Scientist: The target is an AfaD family invasin from the Enterobacter cloacae complex: MRPQKNGIINKDAVLGEGYVVYHNPHTGFQIWSDAVKTTDQPHRYELVGKSGSSNKLRIRLGGQDWHQDQENGKGILLMSGDDVVKFILYSDGEQTAISDEYPVQIHGVVLLP

The starting antibody Fv is: VH: QVQLVQSGAEVKKPGASVKVSCKASGYGVLLHEINWVRQAPGQGLEWIGWIHLKLGITKYNEKFKGRVTMTRDTSISTAYMELSRLRSDDTAVYYCATGVDPENDYFEYWGQGTLVTVSS VL: DIQMTQSPSSLSASVGDRVTITCKASQNIGSYLAWFQQKPGKAPKALIYSASNLQSGVPSRFSGSGSGTDFTLTISSLQPEDFATYYCQQYLGLRYTFGQGTKLEIK

Predicted structure:
Amino acid sequence: MRPQKNGIINKDAVLGEGYVVYHNPHTGFQIWSDAVKTTDQPHRYELVGKSGSSNKLRIRLGGQDWHQDQENGKGILLMSGDDVVKFILYSDGEQTAISDEYPVQIHGVVLLP
Amino acid sequence: QVQLVQSGAEVKKPGASVKVSCKASGYGVLLHEINWVRQAPGQGLEWIGWIHLKLGITKYNEKFKGRVTMTRDTSISTAYMELSRLRSDDTAVYYCATGVDPENDYFEYWGQGTLVTVSS
Amino acid sequence: DIQMTQSPSSLSASVGDRVTITCKASQNIGSYLAWFQQKPGKAPKALIYSASNLQSGVPSRFSGSGSGTDFTLTISSLQPEDFATYYCQQYLGLRYTFGQGTKLEIK
């Protein structure tokens, strides 16, 4: 993720965005991270900063028409046959974060009929 | 602030191709899609497609698929739109445009437009 | 694709008039709608985003309303500089469409 400066980060502030691309027929997409989950909700995570293990940043996966994977607890789902879709990383609530780089890996799969 | 500066007017014959450039400047411009929109004389606005400057991902309006190719050069923050097999009804002003808010990506910033005239 | 239908196609009005222009989407687009003003020989200029939010620097006589499929742009007291063509744009998702435009002319 992008570097953050010290200070208050507003609830639902946009921290980043990404794309999932697949040009063959499909019914949807699923994305998730291996980062530590902060709740029992499948799309909320805590990231650890590069400069110190005490540097933490809470994030939430989202974006238009994405829905939580309530059944399996694995990130978010988008039911779309479109070949390019976008997701957004939000601040998970209002928080104060130390200026640092907060890496995250996002995994994705295509949902087939 | 984002600025979009386009290449100059072009006159082409039917069957030719045209390539219009759009140089983007401002904070974070590589992180945005550059959209292309055209407007025939006396007509409305028609979205052609977009290209992401950094990632090179493209999306085309189906009407233009097969005739349009969008490319970019990240080193000079420039997007290109090439339209092939030109017809007289491709005569239009071609704009580039972008939105900078990931959640509200309406076209806030526009280039000055490039007139493309297709005539025998 | 989501089709956007504007009404009216053209409109004659006098300085000081209240003017309304409507835009209808072929499906629910929530509030993902923007309004633009375009004068001859110039690129469009954004006026309203998210259906009702006024763009910075745009006069307060402009307002937008609506959600879902039906949207309205209102100019409360028309000024000489407001004679232009107006377009709506839907921006739901990554595919964009414009209304066909409304030409606002001096009476």

Where do they meet, numbering each chain sequentially?

Colleague: Mostly across target strands bearing Tyr19, Val21, Val84 and Lys86, beside loops carrying Gln64, Asp65, Asp82 and Asp83. Nothing is measured in a lab: structures and effects alike come from computer predictions.

Scientist: The first round swaps VL isoleucine 29 to valine and VL glycine 93 to arginine. What happens?

Colleague: Ile29 has no steady target contact, while Gly93's backbone hydrogen-bonds to target Gln64. Predicted affinity rises, making this the parent, the best design so far. Arg93 keeps that bond and adds a salt bridge to target Asp65. That probably explains the gain, though neither swap is isolated.

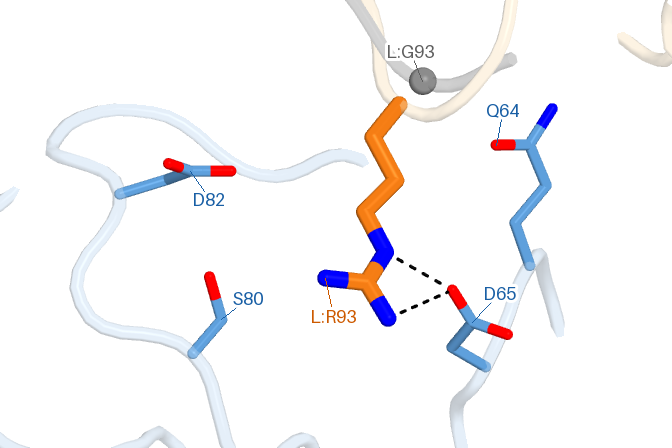
VL glycine 93 to arginine, old residue gray and new orange, with target Gln64, Asp65, Ser80 and Asp82 in blue. These views use one predicted model apiece and draw its polar contacts as dashes; the text counts only contacts that most of the models share.

Scientist: What about VH glutamate 33 to tryptophan, VL arginine 93 to leucine and VL leucine 94 to aspartate?

Colleague: Glu33 hydrogen-bonds to target Tyr19, Arg93 pairs with target Asp65, and Leu94 nestles against target Tyr19, Val85 and Lys86. The modelled interface deteriorates sharply. No reliable pose emerges, though losing a salt bridge and burying a charge are plausible causes.

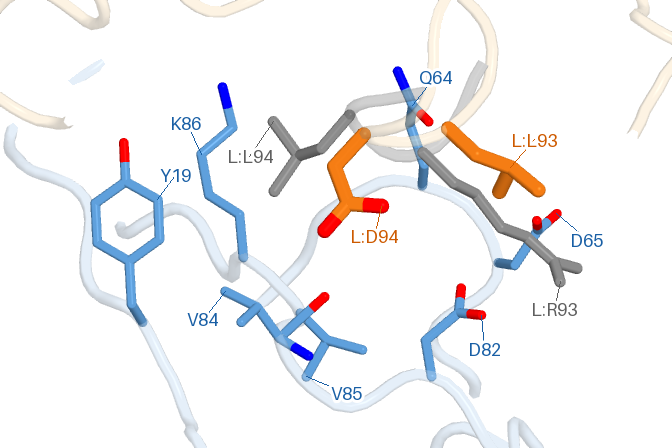
VL arginine 93 to leucine and leucine 94 to aspartate, with target Tyr19, Asp65 and Lys86.

Scientist: And VH leucine 55 to glutamate with VL leucine 94 to valine?

Colleague: Both leucines touch target Tyr19, and Leu94 also reaches Val85 and Lys86. Predicted affinity falls steeply. Glu55 makes no lasting contact, and Val94 retains only target Lys86. Removing both leucines from the tyrosine ring probably costs hydrophobic packing, even though VH Trp50 now meets it.

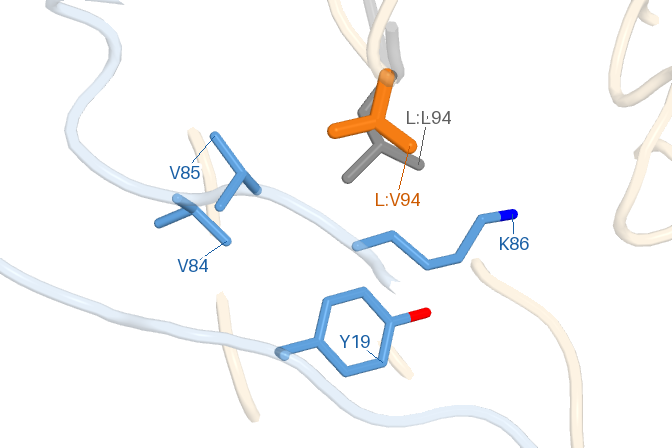
VL leucine 94 to valine, with target Tyr19, Val84, Val85 and Lys86.

Scientist: How about VH isoleucine 57 to aspartate and VL leucine 94 to tyrosine?

Colleague: Ile57 covers target Tyr19, Val21 and Val84, sharing Tyr19 with Leu94. The pair is expected to hurt badly. The antibody cannot be placed with confidence. Aspartate may suit that greasy patch poorly, or tyrosine may crowd it.

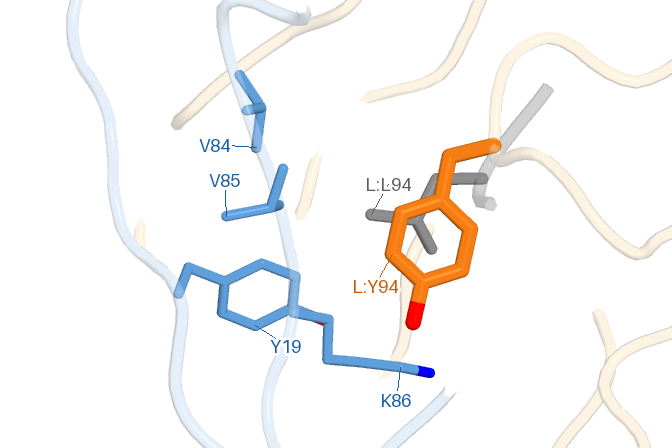
VL leucine 94 to tyrosine, with target Tyr19, Val84, Val85 and Lys86.

Scientist: What follows from VH leucine 31 to phenylalanine with VL leucine 94 to glycine?

Colleague: Leu31 only grazes target Glu17, whereas Leu94 rests against target Tyr19, Val85 and Lys86. Predicted affinity falls. Phe31 brushes target Arg2, and Gly94 skims target Gln64. VH Lys59 and Lys65 gain salt bridges, but these apparently cannot replace the lost packing.

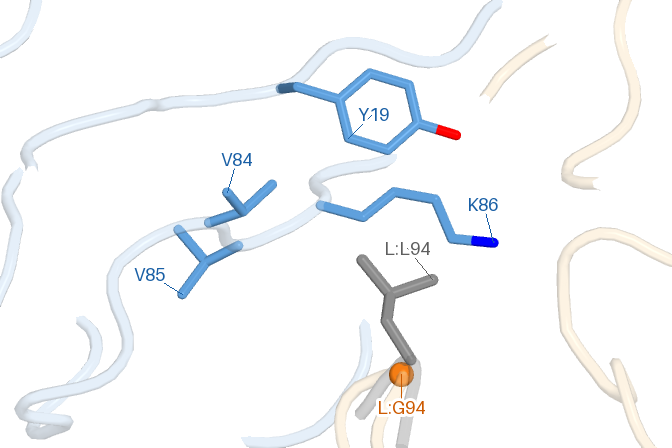
VL leucine 94 to glycine, with target Tyr19, Val84, Val85 and Lys86.

Scientist: This round takes VH tryptophan 50 to arginine and VH isoleucine 57 to valine.

Colleague: Both original residues contact target Val84, with Ile57 also spanning Tyr19 and Val21. The modelled interface deteriorates greatly, leaving no trustworthy pose. Adding charge while trimming a side chain may spoil the hydrophobic cover over Val84, but the effects cannot be separated.

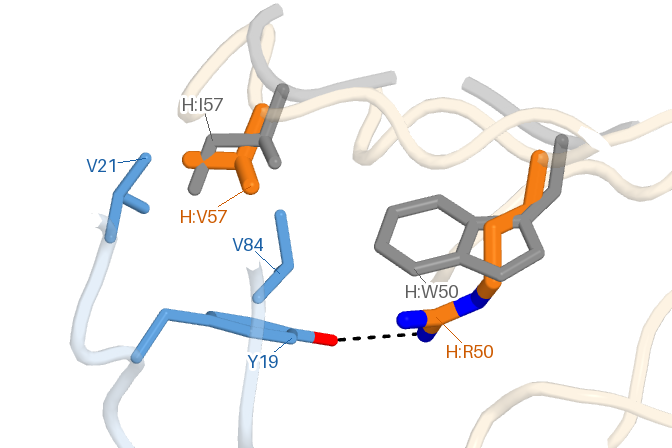
VH tryptophan 50 to arginine and isoleucine 57 to valine, with target Tyr19, Val21 and Val84.

Scientist: And VH leucine 55 to valine alone?

Colleague: Leu55 leans on target Tyr19. The swap is expected to hurt, so the first round's design remains the parent. Val55 has no steady contact. It is still hydrophobic but one carbon shorter, suggesting that reach matters here.

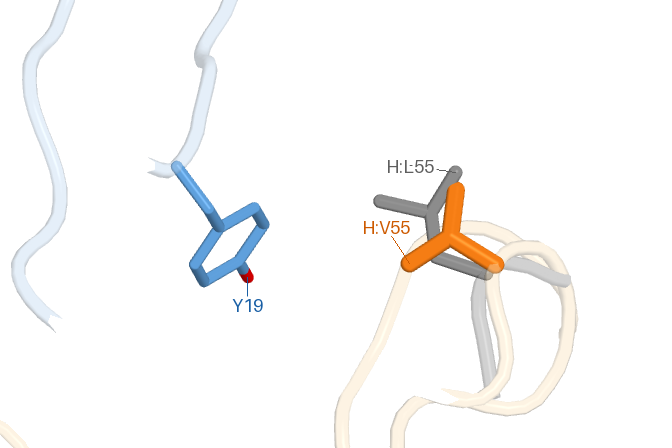
VH leucine 55 to valine, with target Tyr19.

Scientist: What does VL leucine 92 to tyrosine do?

Colleague: In the parent, Leu92 hardly reaches target Gln64 and Asp65. The modelled interface improves, and the swap is carried forward. Tyr92 lies against Gln64 and hydrogen-bonds to Asp65, while VL Leu94 regains a contact with target Val84. A ring tipped with a hydroxyl seems well suited to this polar loop.

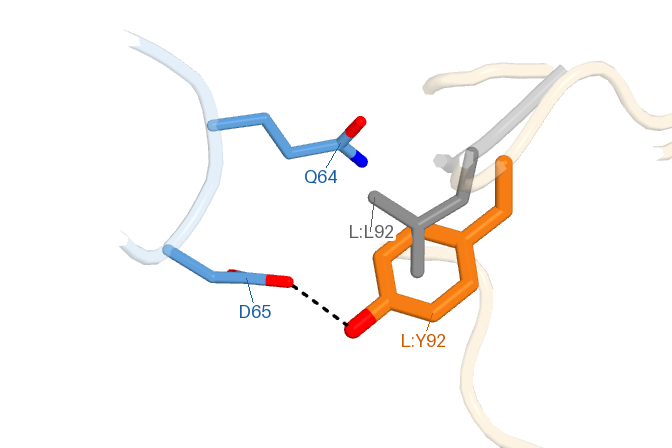
VL leucine 92 to tyrosine, with target Gln64 and Asp65.

Scientist: And VL arginine 95 to lysine?

Colleague: Arg95 forms a salt bridge with target Asp82. Predicted affinity is about unchanged, and the parent stays. Lys95 only brushes Asp82, so either the bridge contributes little or a nearby positive charge suffices.

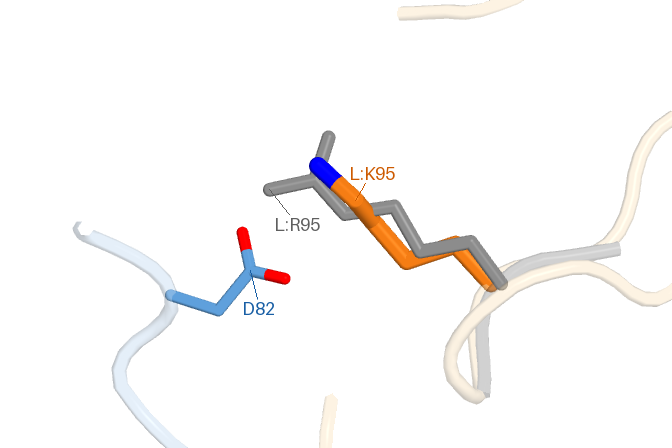
VL arginine 95 to lysine, with target Asp82.

Scientist: How does VL arginine 93 to asparagine fare?

Colleague: Arg93 pairs with target Asp65, and its backbone bonds to target Gln64. Predicted affinity falls. Asn93 merely grazes Gln64, and VL Leu94 loses target Lys86, although VH Asp105 gains a salt bridge there. Asparagine is probably too short to engage Asp65.

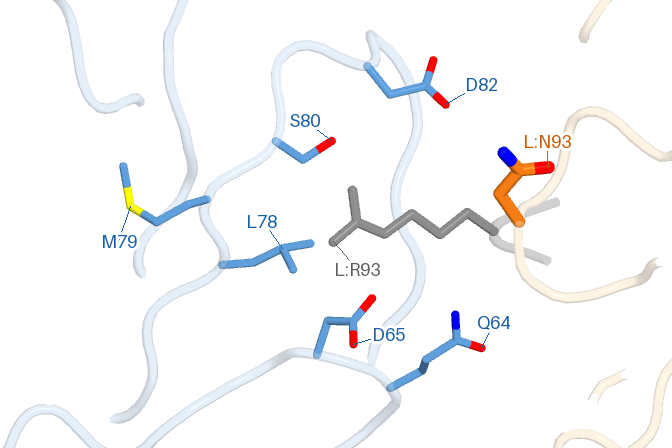
VL arginine 93 to asparagine, with target Gln64, Asp65, Ser80 and Asp82.

Scientist: Next come VH glutamate 33 to tyrosine, VL arginine 93 to threonine and VL leucine 94 to methionine.

Colleague: Glu33 bonds to target Tyr19 and Arg93 to target Asp65, while Leu94 sits among target Tyr19, Val84, Val85 and Lys86. Together the swaps are expected to hurt severely. The pose is too uncertain to assign blame, though disturbing the tyrosine patch and acidic loop together may be too much.

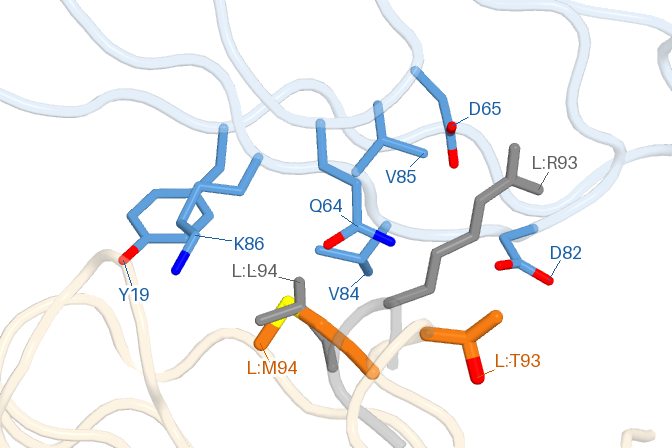
VL arginine 93 to threonine and leucine 94 to methionine, with target Tyr19, Asp65 and Lys86.

Scientist: What about VH histidine 32 to leucine, VH glutamate 33 to lysine and VL tyrosine 32 to threonine?

Colleague: His32 has no steady contact, Glu33 hydrogen-bonds to target Tyr19, and Tyr32 rests on target Gln64. Predicted affinity rises, and all three enter the parent. Leu32 still makes no steady contact, Thr32 only grazes Gln64, and VL Arg93 loses its backbone bond. Lys33 lies against Tyr19 without the hydrogen bond, near the like charge of target Lys86. VH Asp105 gains a salt bridge to Lys86, which may compensate, but the contacts do not clearly explain the gain.

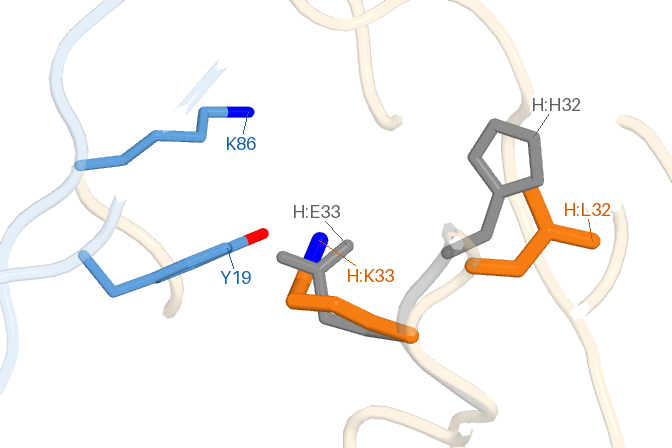
VH glutamate 33 to lysine and histidine 32 to leucine, with target Tyr19 and Lys86.

Scientist: And in VH, isoleucine 57 to tryptophan, lysine 59 to asparagine and proline 102 to tryptophan?

Colleague: Ile57 covers target Tyr19, Val21 and Val84, and Lys59 pairs with target Asp83. Pro102 touches target Val14 and Glu17, its backbone bonding to Lys86. The modelled interface deteriorates drastically, with no dependable pose. Two bulky rings may not fit, and asparagine cannot keep the salt bridge.

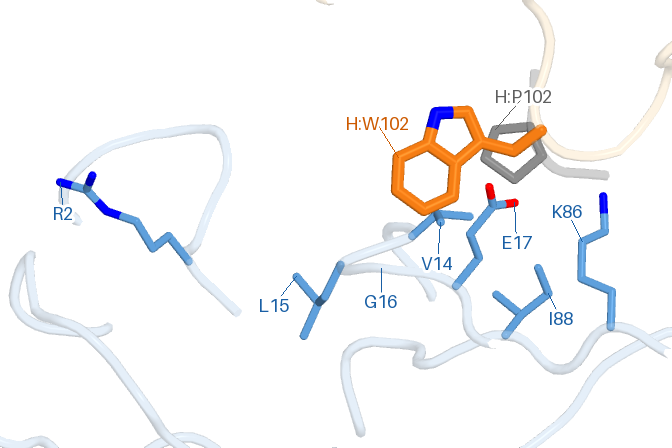
VH proline 102 to tryptophan, with target Val14, Glu17, Lys86 and Ile88.

Scientist: What happens with VL arginine 93 to histidine?

Colleague: Arg93 now has its salt bridge to target Asp65 and a hydrogen bond to target Ser80. Predicted affinity holds roughly level, so the parent keeps arginine. His93 touches target Gln64 and Asp65 and hydrogen-bonds to the latter. Set beside asparagine, this suggests that engaging Asp65 matters more than carrying a full charge.

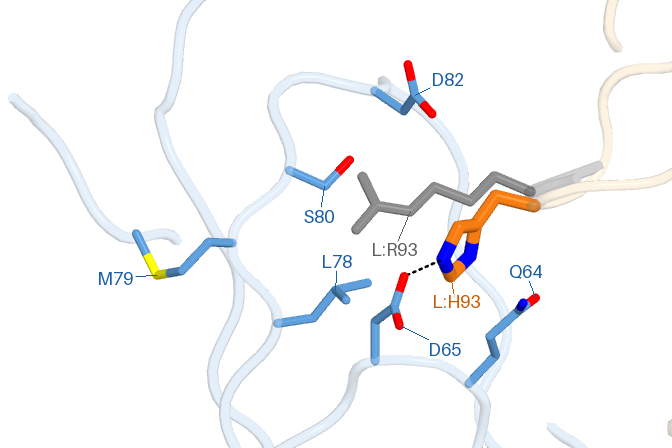
VL arginine 93 to histidine, with target Gln64, Asp65, Ser80 and Asp82.

Scientist: And VH leucine 31 to aspartate with VL leucine 94 to glycine?

Colleague: Leu31 lightly touches target Arg2 and Glu17, while Leu94 contacts target Tyr19, Val84, Val85 and Lys86. Predicted affinity falls a long way, and no convincing pose remains. Losing leucine's packing is a likely contributor. The drop exceeds that of the earlier Gly94 round, but both the accompanying swap and the parent differ.

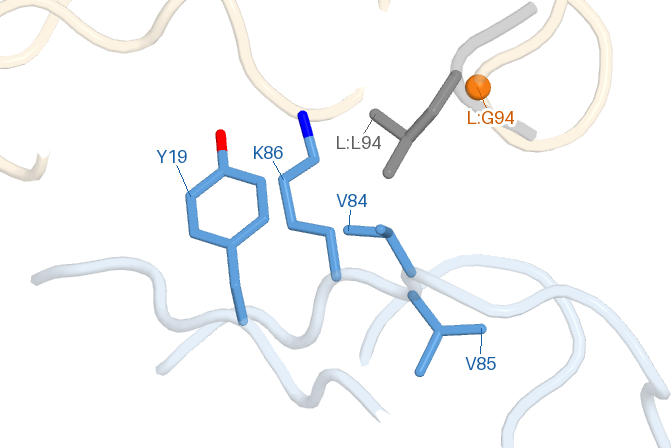
VL leucine 94 to glycine, with target Tyr19, Val84, Val85 and Lys86.

Scientist: Which design comes out best?

Colleague: The one from round twelve, with predicted affinity far above the start. It carries VH Leu32 and Lys33, plus VL Val29, Thr32, Tyr92 and Arg93: VH: QVQLVQSGAEVKKPGASVKVSCKASGYGVLLLKINWVRQAPGQGLEWIGWIHLKLGITKYNEKFKGRVTMTRDTSISTAYMELSRLRSDDTAVYYCATGVDPENDYFEYWGQGTLVTVSS VL: DIQMTQSPSSLSASVGDRVTITCKASQNVGSTLAWFQQKPGKAPKALIYSASNLQSGVPSRFSGSGSGTDFTLTISSLQPEDFATYYCQQYYRLRYTFGQGTKLEIK

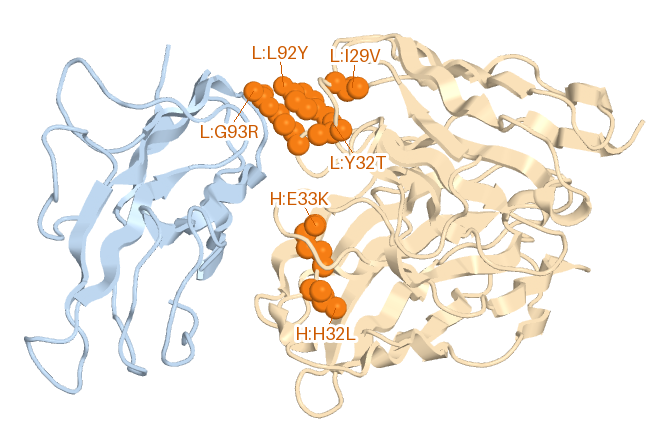
The final complex, target pale blue and binder pale orange, with side chains that differ from the start as orange spheres.

Scientist: So what does this target want from a binder?

Colleague: The predictions favor hydrophobic cover over target Tyr19, Val21 and Val84, supplied by VH Trp50, Leu55 and Ile57 and VL Leu94. Of these, only Leu55 is tested alone, although every round replacing Leu94 lowers predicted affinity.

At the target's Gln64 and Asp65 loop, they favor side chains long enough to donate a hydrogen bond to the aspartate: tyrosine at VL 92, and arginine or histidine at VL 93. VL 95 accepts arginine or lysine. The best model also keeps VH Lys59 against target Asp83, VH Pro102 and Glu103 against target Val14, and VH Asp105 against target Lys86, though their separate worth is untested.

The predictions argue against shortening VH Leu55 or losing contact with target Asp65. Less certainly, since those swaps come in combinations, they disfavor putting charge, extra bulk or smaller side chains in the hydrophobic cluster.